A lone tryptophan sits at one end of the site we are looking at, on a CdiI immunity protein domain-containing protein from Streptomyces. Beside it runs a largely helical surface of leucines and valines, bordered by charged side chains.

Here is the target: MPGSTTLGPGHGVDAIEHPDAQRLASVMRELHRLLEAAGPDRITDPQVAALCGGEAHRREEFTDWTGRVAHRLEKATGH

And here is our starting design, a minibinder of 78 residues: SEEAMRKWESIPEDGRNRLIVKLLYIVGENGDRMSRAEYREAFASMLRGYLPEISESDVDTIFDDAMRIVEAAARKIQ

The two are predicted to dock like this:
């Protein structure tokens, strides 16, 4: 997303213990799900903006990014 | 404490992840405008929806653990 559109493999993982990386993967997967959700569970535009440095219009990019990060963390931790 | 974490793990994994994501929303929205204690109280309120009788000491343990993951997620997003 902002400042991290060039996702370096393992950048977040290299700064975090393996059990925490598994938990982070699960959290990113849940965030991805909420970005795609309909109804009351859907992450709101203000929430996207708060997470993405004020650029809520980039929901689609953020959604794709969360899915890619979840996948890479799952792969790196043997999920 | 091990007992606190056992209580936390009694919540289904998707419920635990949802609580962490909600905390992440709050941290993202408020940044430095809320103290750690205020974040703890917001989290405790949500946690008590799952564990209504949880002690303050167990809340502290679970919150510290959850905040470690929230901070890692925030760094990745940033």
């Amino acid at each position: 997303m902002p400042g991290s559109t060039t996702l370096g493999p393992g950048h977040g993982v290299d700064a975090i213990e393996h059990p925490d990386a598994q938990r982070l993967a699960s959290v990113m997967r849940e965030l991805h799900r909420l970005l795609e959700a309909a109804g009351p569970d859907r992450i709101t535009d203000p929430q996207v903006a708060a997470l993405c440095g004020g650029e809520a219009h980039r929901r689609e990019e953020f959604t794709d990014w969360t899915g890619r990060v979840a996948h890479r963390l799952e792969k790196a931790t043997g999920h | 404490s091990e007992e606190a974490m056992r209580k936390w793990e009694s919540i289904p994994e998707d419920g635990r992840n949802r609580l962490i994501v909600k905390l992440l929303y709050i941290v993202g929205e408020n940044g430095d405008r809320m103290s750690r204690a205020e974040y703890r109280e917001a989290f405790a309120s949500m946690l008590r929806g799952y564990l209504p009788e949880i002690s303050e000491s167990d809340v502290d343990t679970i919150f510290d653990d959850a905040m470690r993951i929230v901070e890692a997620a925030a760094r990745k997003i940033q």

The binder meets the target with its second and fourth helices. Every structure and binding outcome here is predicted; none is measured. Each trial makes a substitution in the best design so far, which we call the parent.

We begin on helix 4 with R68N, and predicted binding is reduced. The binder's Arg68 forms a salt bridge with the target's Asp20, although it also lies near the positive charge of target Arg23. With asparagine, the binder cannot be placed reliably. A short, neutral amide presumably gives up more in attraction than it saves in repulsion, and we keep the arginine.

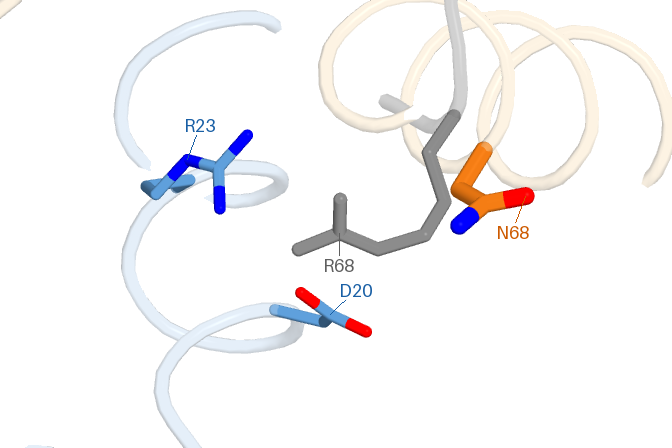
R68N beside target Asp20 and Arg23, with the old side chain gray, the new one orange and target residues blue. Each close-up shows one of several predicted models, with close polar atoms joined by dashes; some don't hold up in repeat predictions, and the text doesn't count them.

Trial 2, D65E, scores far below the parent. Asp65, a turn away on the same binder helix, pairs with the target's Arg23, and the glutamate variant yields no trustworthy complex. The charge is the same and the side chain just one methylene longer, so this salt bridge seems to depend on reach and geometry.

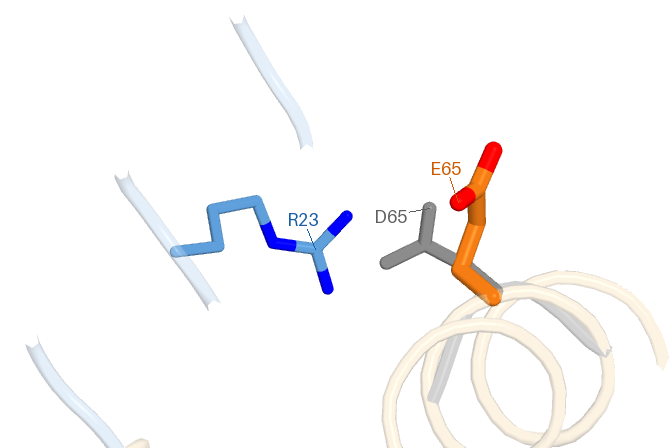
D65E laid onto the parent's pose, with target Arg23.

Over on helix 2, E29K reduces predicted binding. The binder's Glu29 only grazes the target's Gln47 and Ala50, yet reversing its charge leaves the binding arrangement uncertain. Such light contacts do not explain the loss.

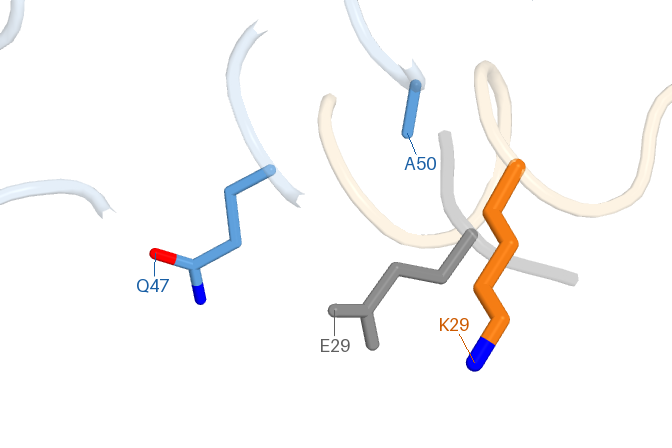
E29K with target Gln47 and Ala50.

Next comes D14R, also on helix 2, and predicted binding improves. The binder's Asp14 has no lasting contact with the target, while the arginine lies near target Arg33, hardly an obvious partner. Elsewhere, binder Asn17 gains packing against target Val27, and binder Ala72 against target Leu24. Perhaps a positive charge suits the wider neighborhood, which includes the target's Glu30, and helps both helices settle. Arg14 is carried forward.

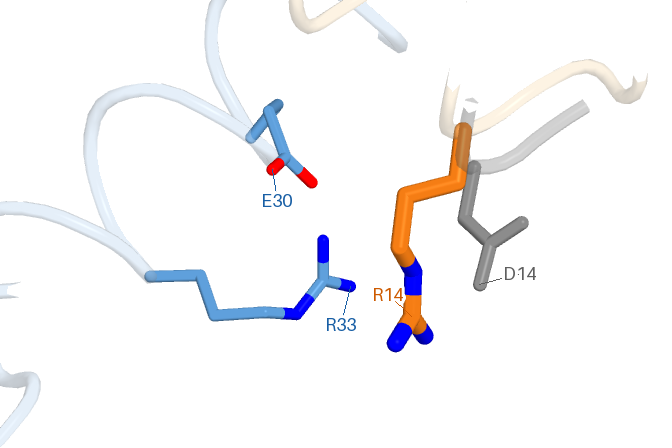
D14R with target Glu30 and Arg33.

With V21A, in trial 5, predicted binding is greatly reduced. Val21, on the binder's helix 2, rests against the target's Glu30, Leu31 and Leu34. Alanine lacks valine's branching methyl groups, and no dependable complex emerges. The likely cost is a gap where nonpolar surfaces used to meet.

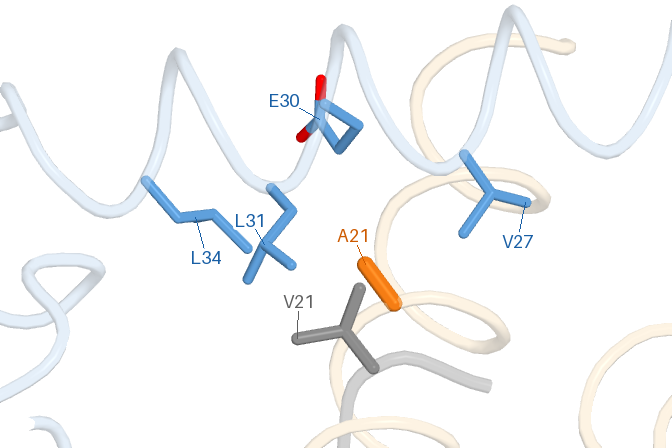
V21A among target Val27, Glu30, Leu31 and Leu34.

G28D likewise scores far below the parent. Gly28, further along helix 2, just brushes the target's Ala50, and with aspartate the binder has no clear placement. Glycine lets a helix approach a surface closely, so there may be too little room here for a side chain, especially a charged one that needs water around it.

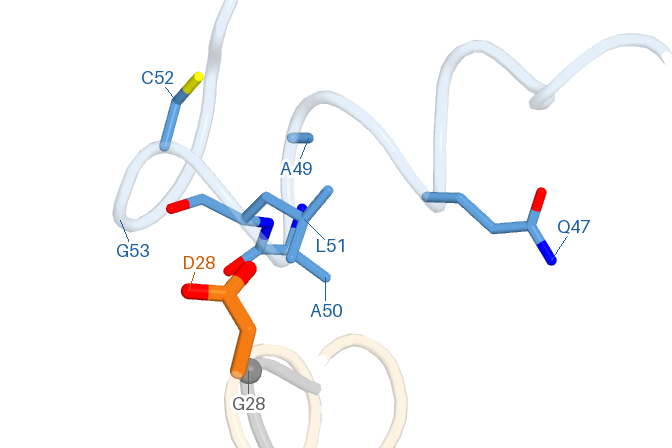
G28D laid onto the parent's pose, near target Gln47 and Ala49 through Gly53.

Trial 7 is R18W, and it sharply reduces predicted binding. In this parent, Arg18 on helix 2 lies against the target's Glu30 and forms salt bridges with both Glu30 and Asp41. The tryptophan variant cannot be positioned with any assurance. We have removed a charge and added a large, rigid ring, and this trial alone cannot tell us which matters.

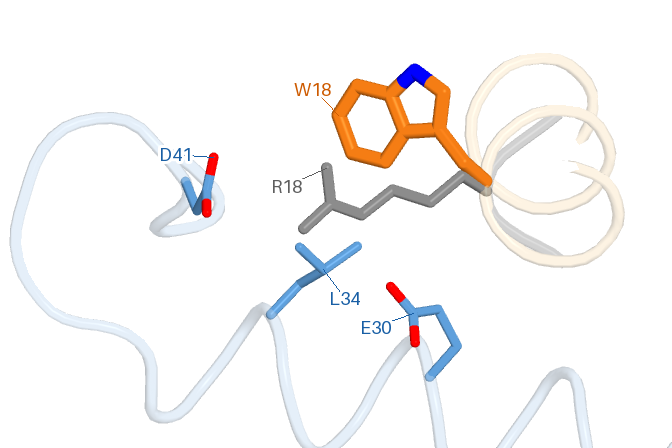
R18W laid onto the parent's pose, with target Glu30, Leu34 and Asp41.

Back on helix 4, D65F scores far below the parent. Phenylalanine cannot replace aspartate's salt bridge to the target's Arg23, and again the complex is ill defined. Taken with the glutamate result, this suggests that binder position 65 needs both a negative charge and a short side chain.

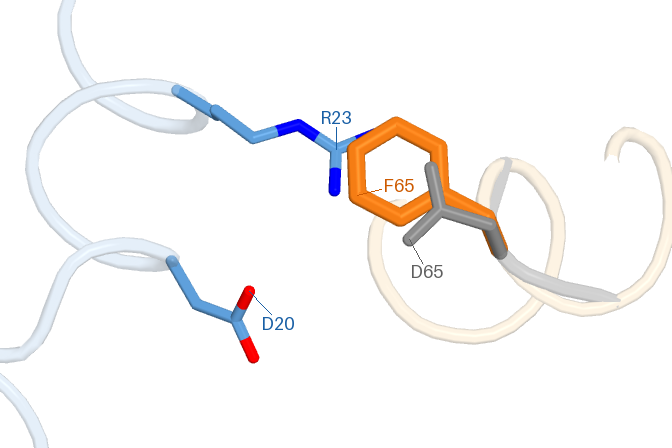
D65F laid onto the parent's pose, with target Asp20 and Arg23.

Now R14E: predicted binding is reduced. You might expect glutamate to pair with the target's Arg33, where the binder's arginine faces a like charge, but the two hardly meet. Binder Asn17 also loses its packing against target Val27. Both acids have now fared worse than arginine at this position, so the nearest charge appears to be a poor guide on its own.

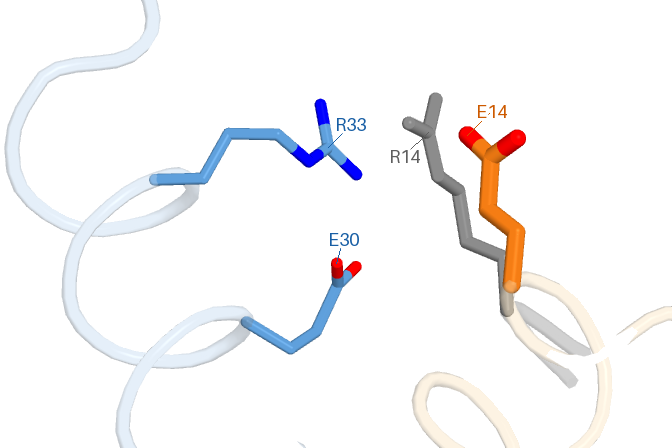
R14E with target Glu30 and Arg33.

Trial 10, K76L, scores above the parent. Lys76, near the end of the binder's helix 4, lies against the target's Leu24, Met28 and Trp65, the tryptophan we began with. Leucine keeps only the contact with Leu24, so added contacts cannot be the reason. More plausibly, it helps to take a charged group away from a greasy patch, and leucine also sits comfortably in a helix. Leu76 joins Arg14 in the parent.

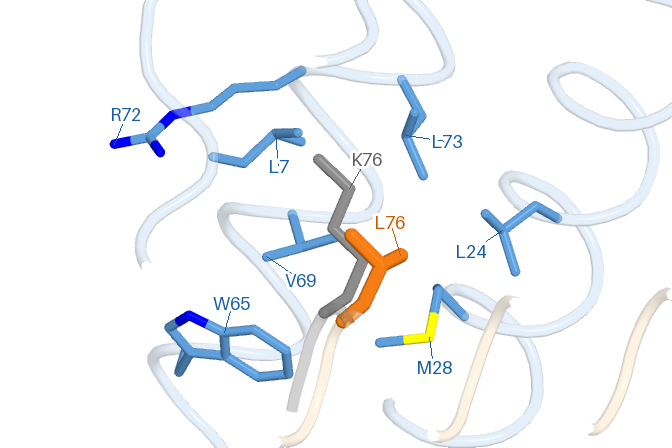
K76L with surrounding target residues, including Leu24, Met28 and Trp65.

With Y25I, predicted binding is greatly improved. Tyr25 on helix 2 packs against the target's Ile43, Gln47 and Leu51, and isoleucine touches the very same residues, while binder Ile77 loses its contact with target Leu51. The contacts alone do not account for so large a gain. One reading is that a compact aliphatic side chain fits this mostly nonpolar patch better than a long ring tipped with a hydroxyl. The parent now carries Ile25 as well.

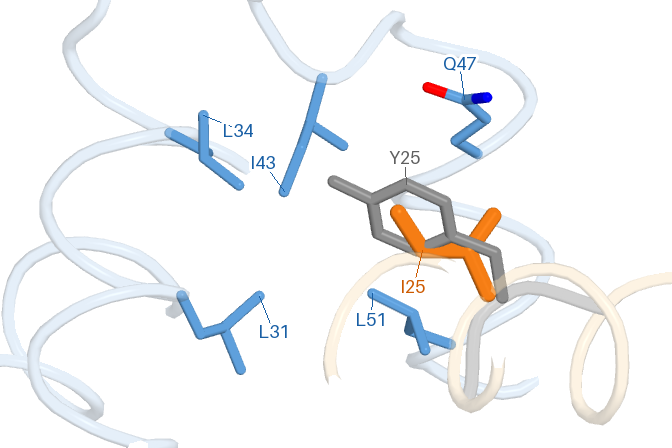
Y25I among target Leu31, Leu34, Ile43, Gln47 and Leu51.

R18H, in trial 12, leaves predicted binding essentially unchanged. The parent's Arg18 packs against target Glu30 and pairs with target Asp41, whereas histidine only skims those residues and Leu34. A salt bridge that this parent makes from its Arg14 to target Glu30 disappears too. Apparently these charge pairs contribute less than their appearance suggests. With nothing gained, the parent stays.

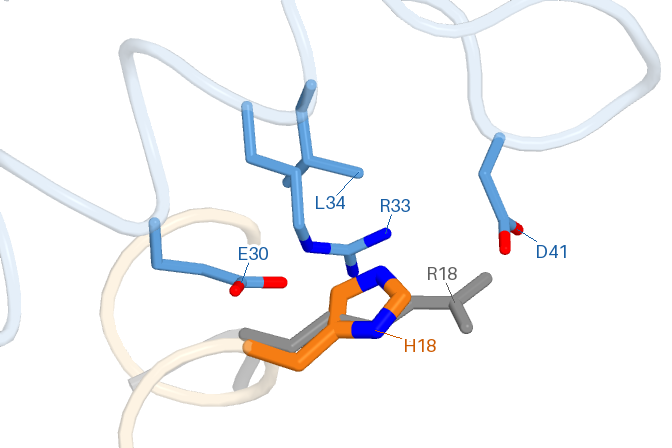
R18H with target Glu30, Arg33, Leu34 and Asp41.

Then we have V21Y, which scores far below the parent. Tyrosine keeps valine's contacts with target Leu31 and Leu34 but loses Glu30, and the effects spread. The binder's Ile25, Ile69 and Ala72 come away from the target's Ile43, Val27 and Leu24, respectively, although binder Leu76 picks up target Met28 and Trp65. The ring probably wedges the binder into a poorer fit. If alanine is too small for position 21, tyrosine looks too large.

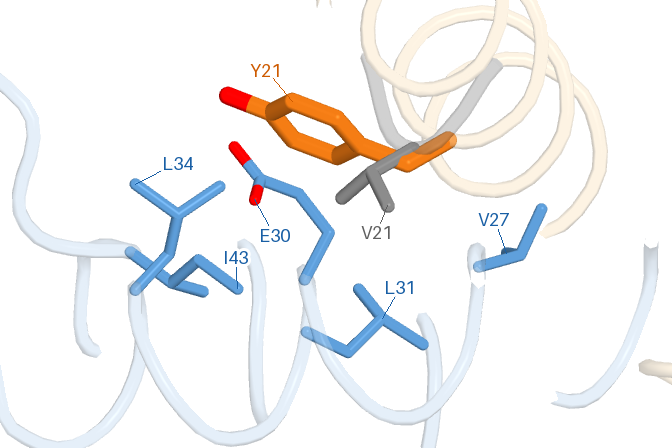
V21Y among target Val27, Glu30, Leu31, Leu34 and Ile43.

Trial 14, R18N, scores about level with the parent. Asparagine makes a hydrogen bond to target Glu30 in place of arginine's packing there and its salt bridge to target Asp41, and binder Arg14 again loses its pairing with Glu30. Since histidine and asparagine both serve, tryptophan's trouble in the earlier parent is more likely bulk than missing charge. We retain Arg18.

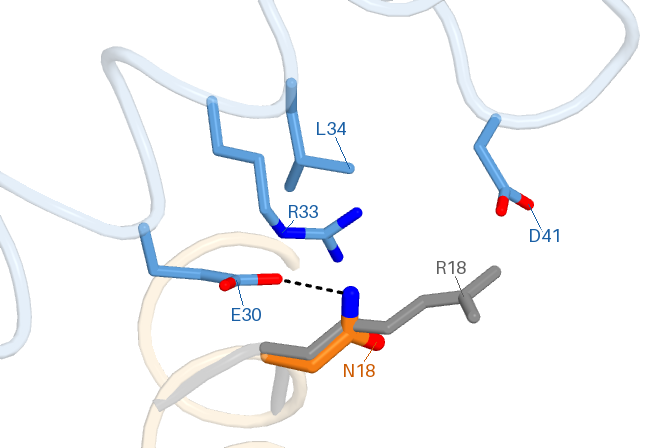
R18N with target Glu30, Arg33, Leu34 and Asp41.

For R14K, predicted binding is about the same. The binder's Arg14 pairs with target Glu30 and lies against target Arg33; lysine keeps only the proximity to Arg33's like charge. That fits the idea that position 14 benefits from a positive charge in general, more than from a particular salt bridge. Arginine remains.

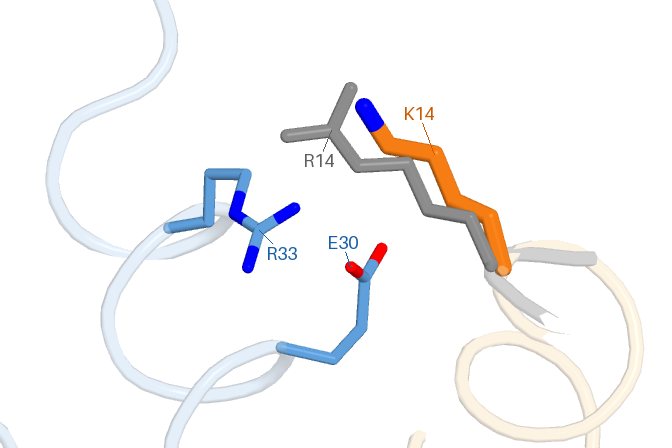
R14K with target Glu30 and Arg33.

On helix 4, I69L makes no appreciable difference to predicted binding. The binder's Ile69 touches the target's Asp20, Arg23, Leu24 and Val27, while leucine touches only Arg23. The thinner contact carries no evident penalty, perhaps because a nonpolar side chain of this size is enough. The substitution is not taken forward.

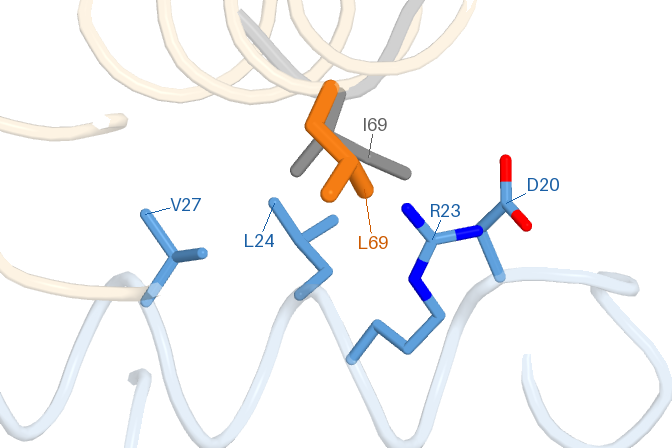
I69L with target Asp20, Arg23, Leu24 and Val27.

Trial 17 is L24I, and it scores on a par with the parent. The binder's own Leu24, on helix 2, packs against target Leu51. Isoleucine makes only glancing contact with target Val27 and Leu51, and its neighbor Ile25 loses Leu51 as well. This part of the interface seems to tolerate a change in branching, and we keep leucine.

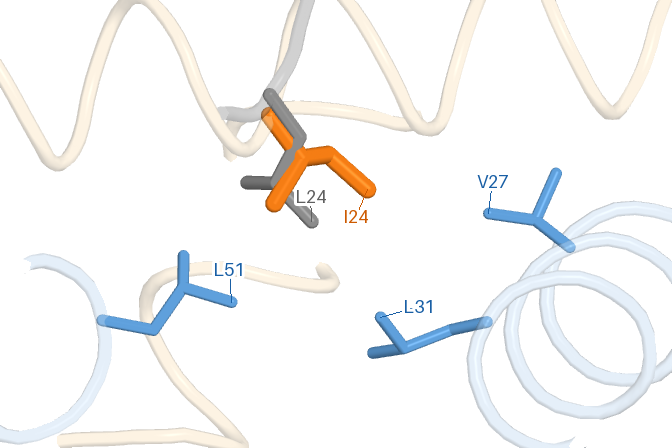
L24I with target Val27, Leu31 and Leu51.

So the best design overall is the one from trial 11, carrying D14R/Y25I/K76L. It scores far above the start, and its interface is predicted with confidence.

Here is its sequence: SEEAMRKWESIPERGRNRLIVKLLIIVGENGDRMSRAEYREAFASMLRGYLPEISESDVDTIFDDAMRIVEAAARLIQ

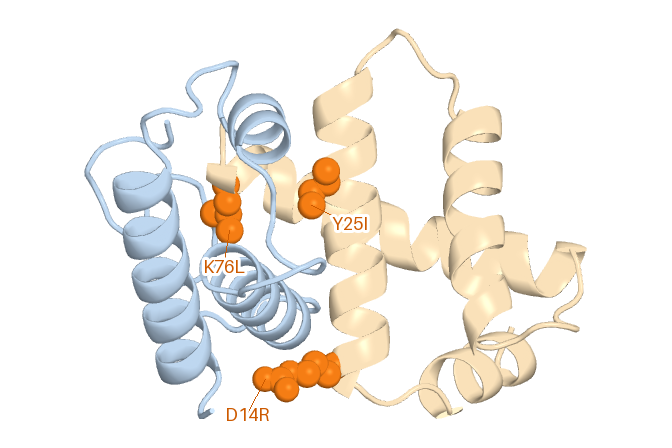
The whole final complex, with the target pale blue, the binder pale orange and the side chains of D14R/Y25I/K76L as orange spheres.

What, then, does this target want from a binder? The predictions favor a core of modestly sized aliphatic side chains. On helix 2, that means valine at 21 against the target's Leu31 and Leu34, and isoleucine at 25 against its Ile43, Gln47 and Leu51. On helix 4, it means leucine rather than lysine at 76, against target Leu24. Binder Ile20 covers target Val27, and binder Ile77 covers target Phe62 and Trp65, though neither is tested here. At binder positions 24 and 69, leucine and isoleucine do about equally well.

Around that core, the predictions favor aspartate at binder position 65 for the target's Arg23, arginine at 68 for its Asp20, and a positive side chain at 14. Binder position 18 accepts arginine, histidine or asparagine. What they advise against in the binder is an acid at 14, tryptophan at 18, alanine at 21, tyrosine at 21 or 25, aspartate in place of Gly28, lysine at 29, and disturbing the salt bridges of helix 4.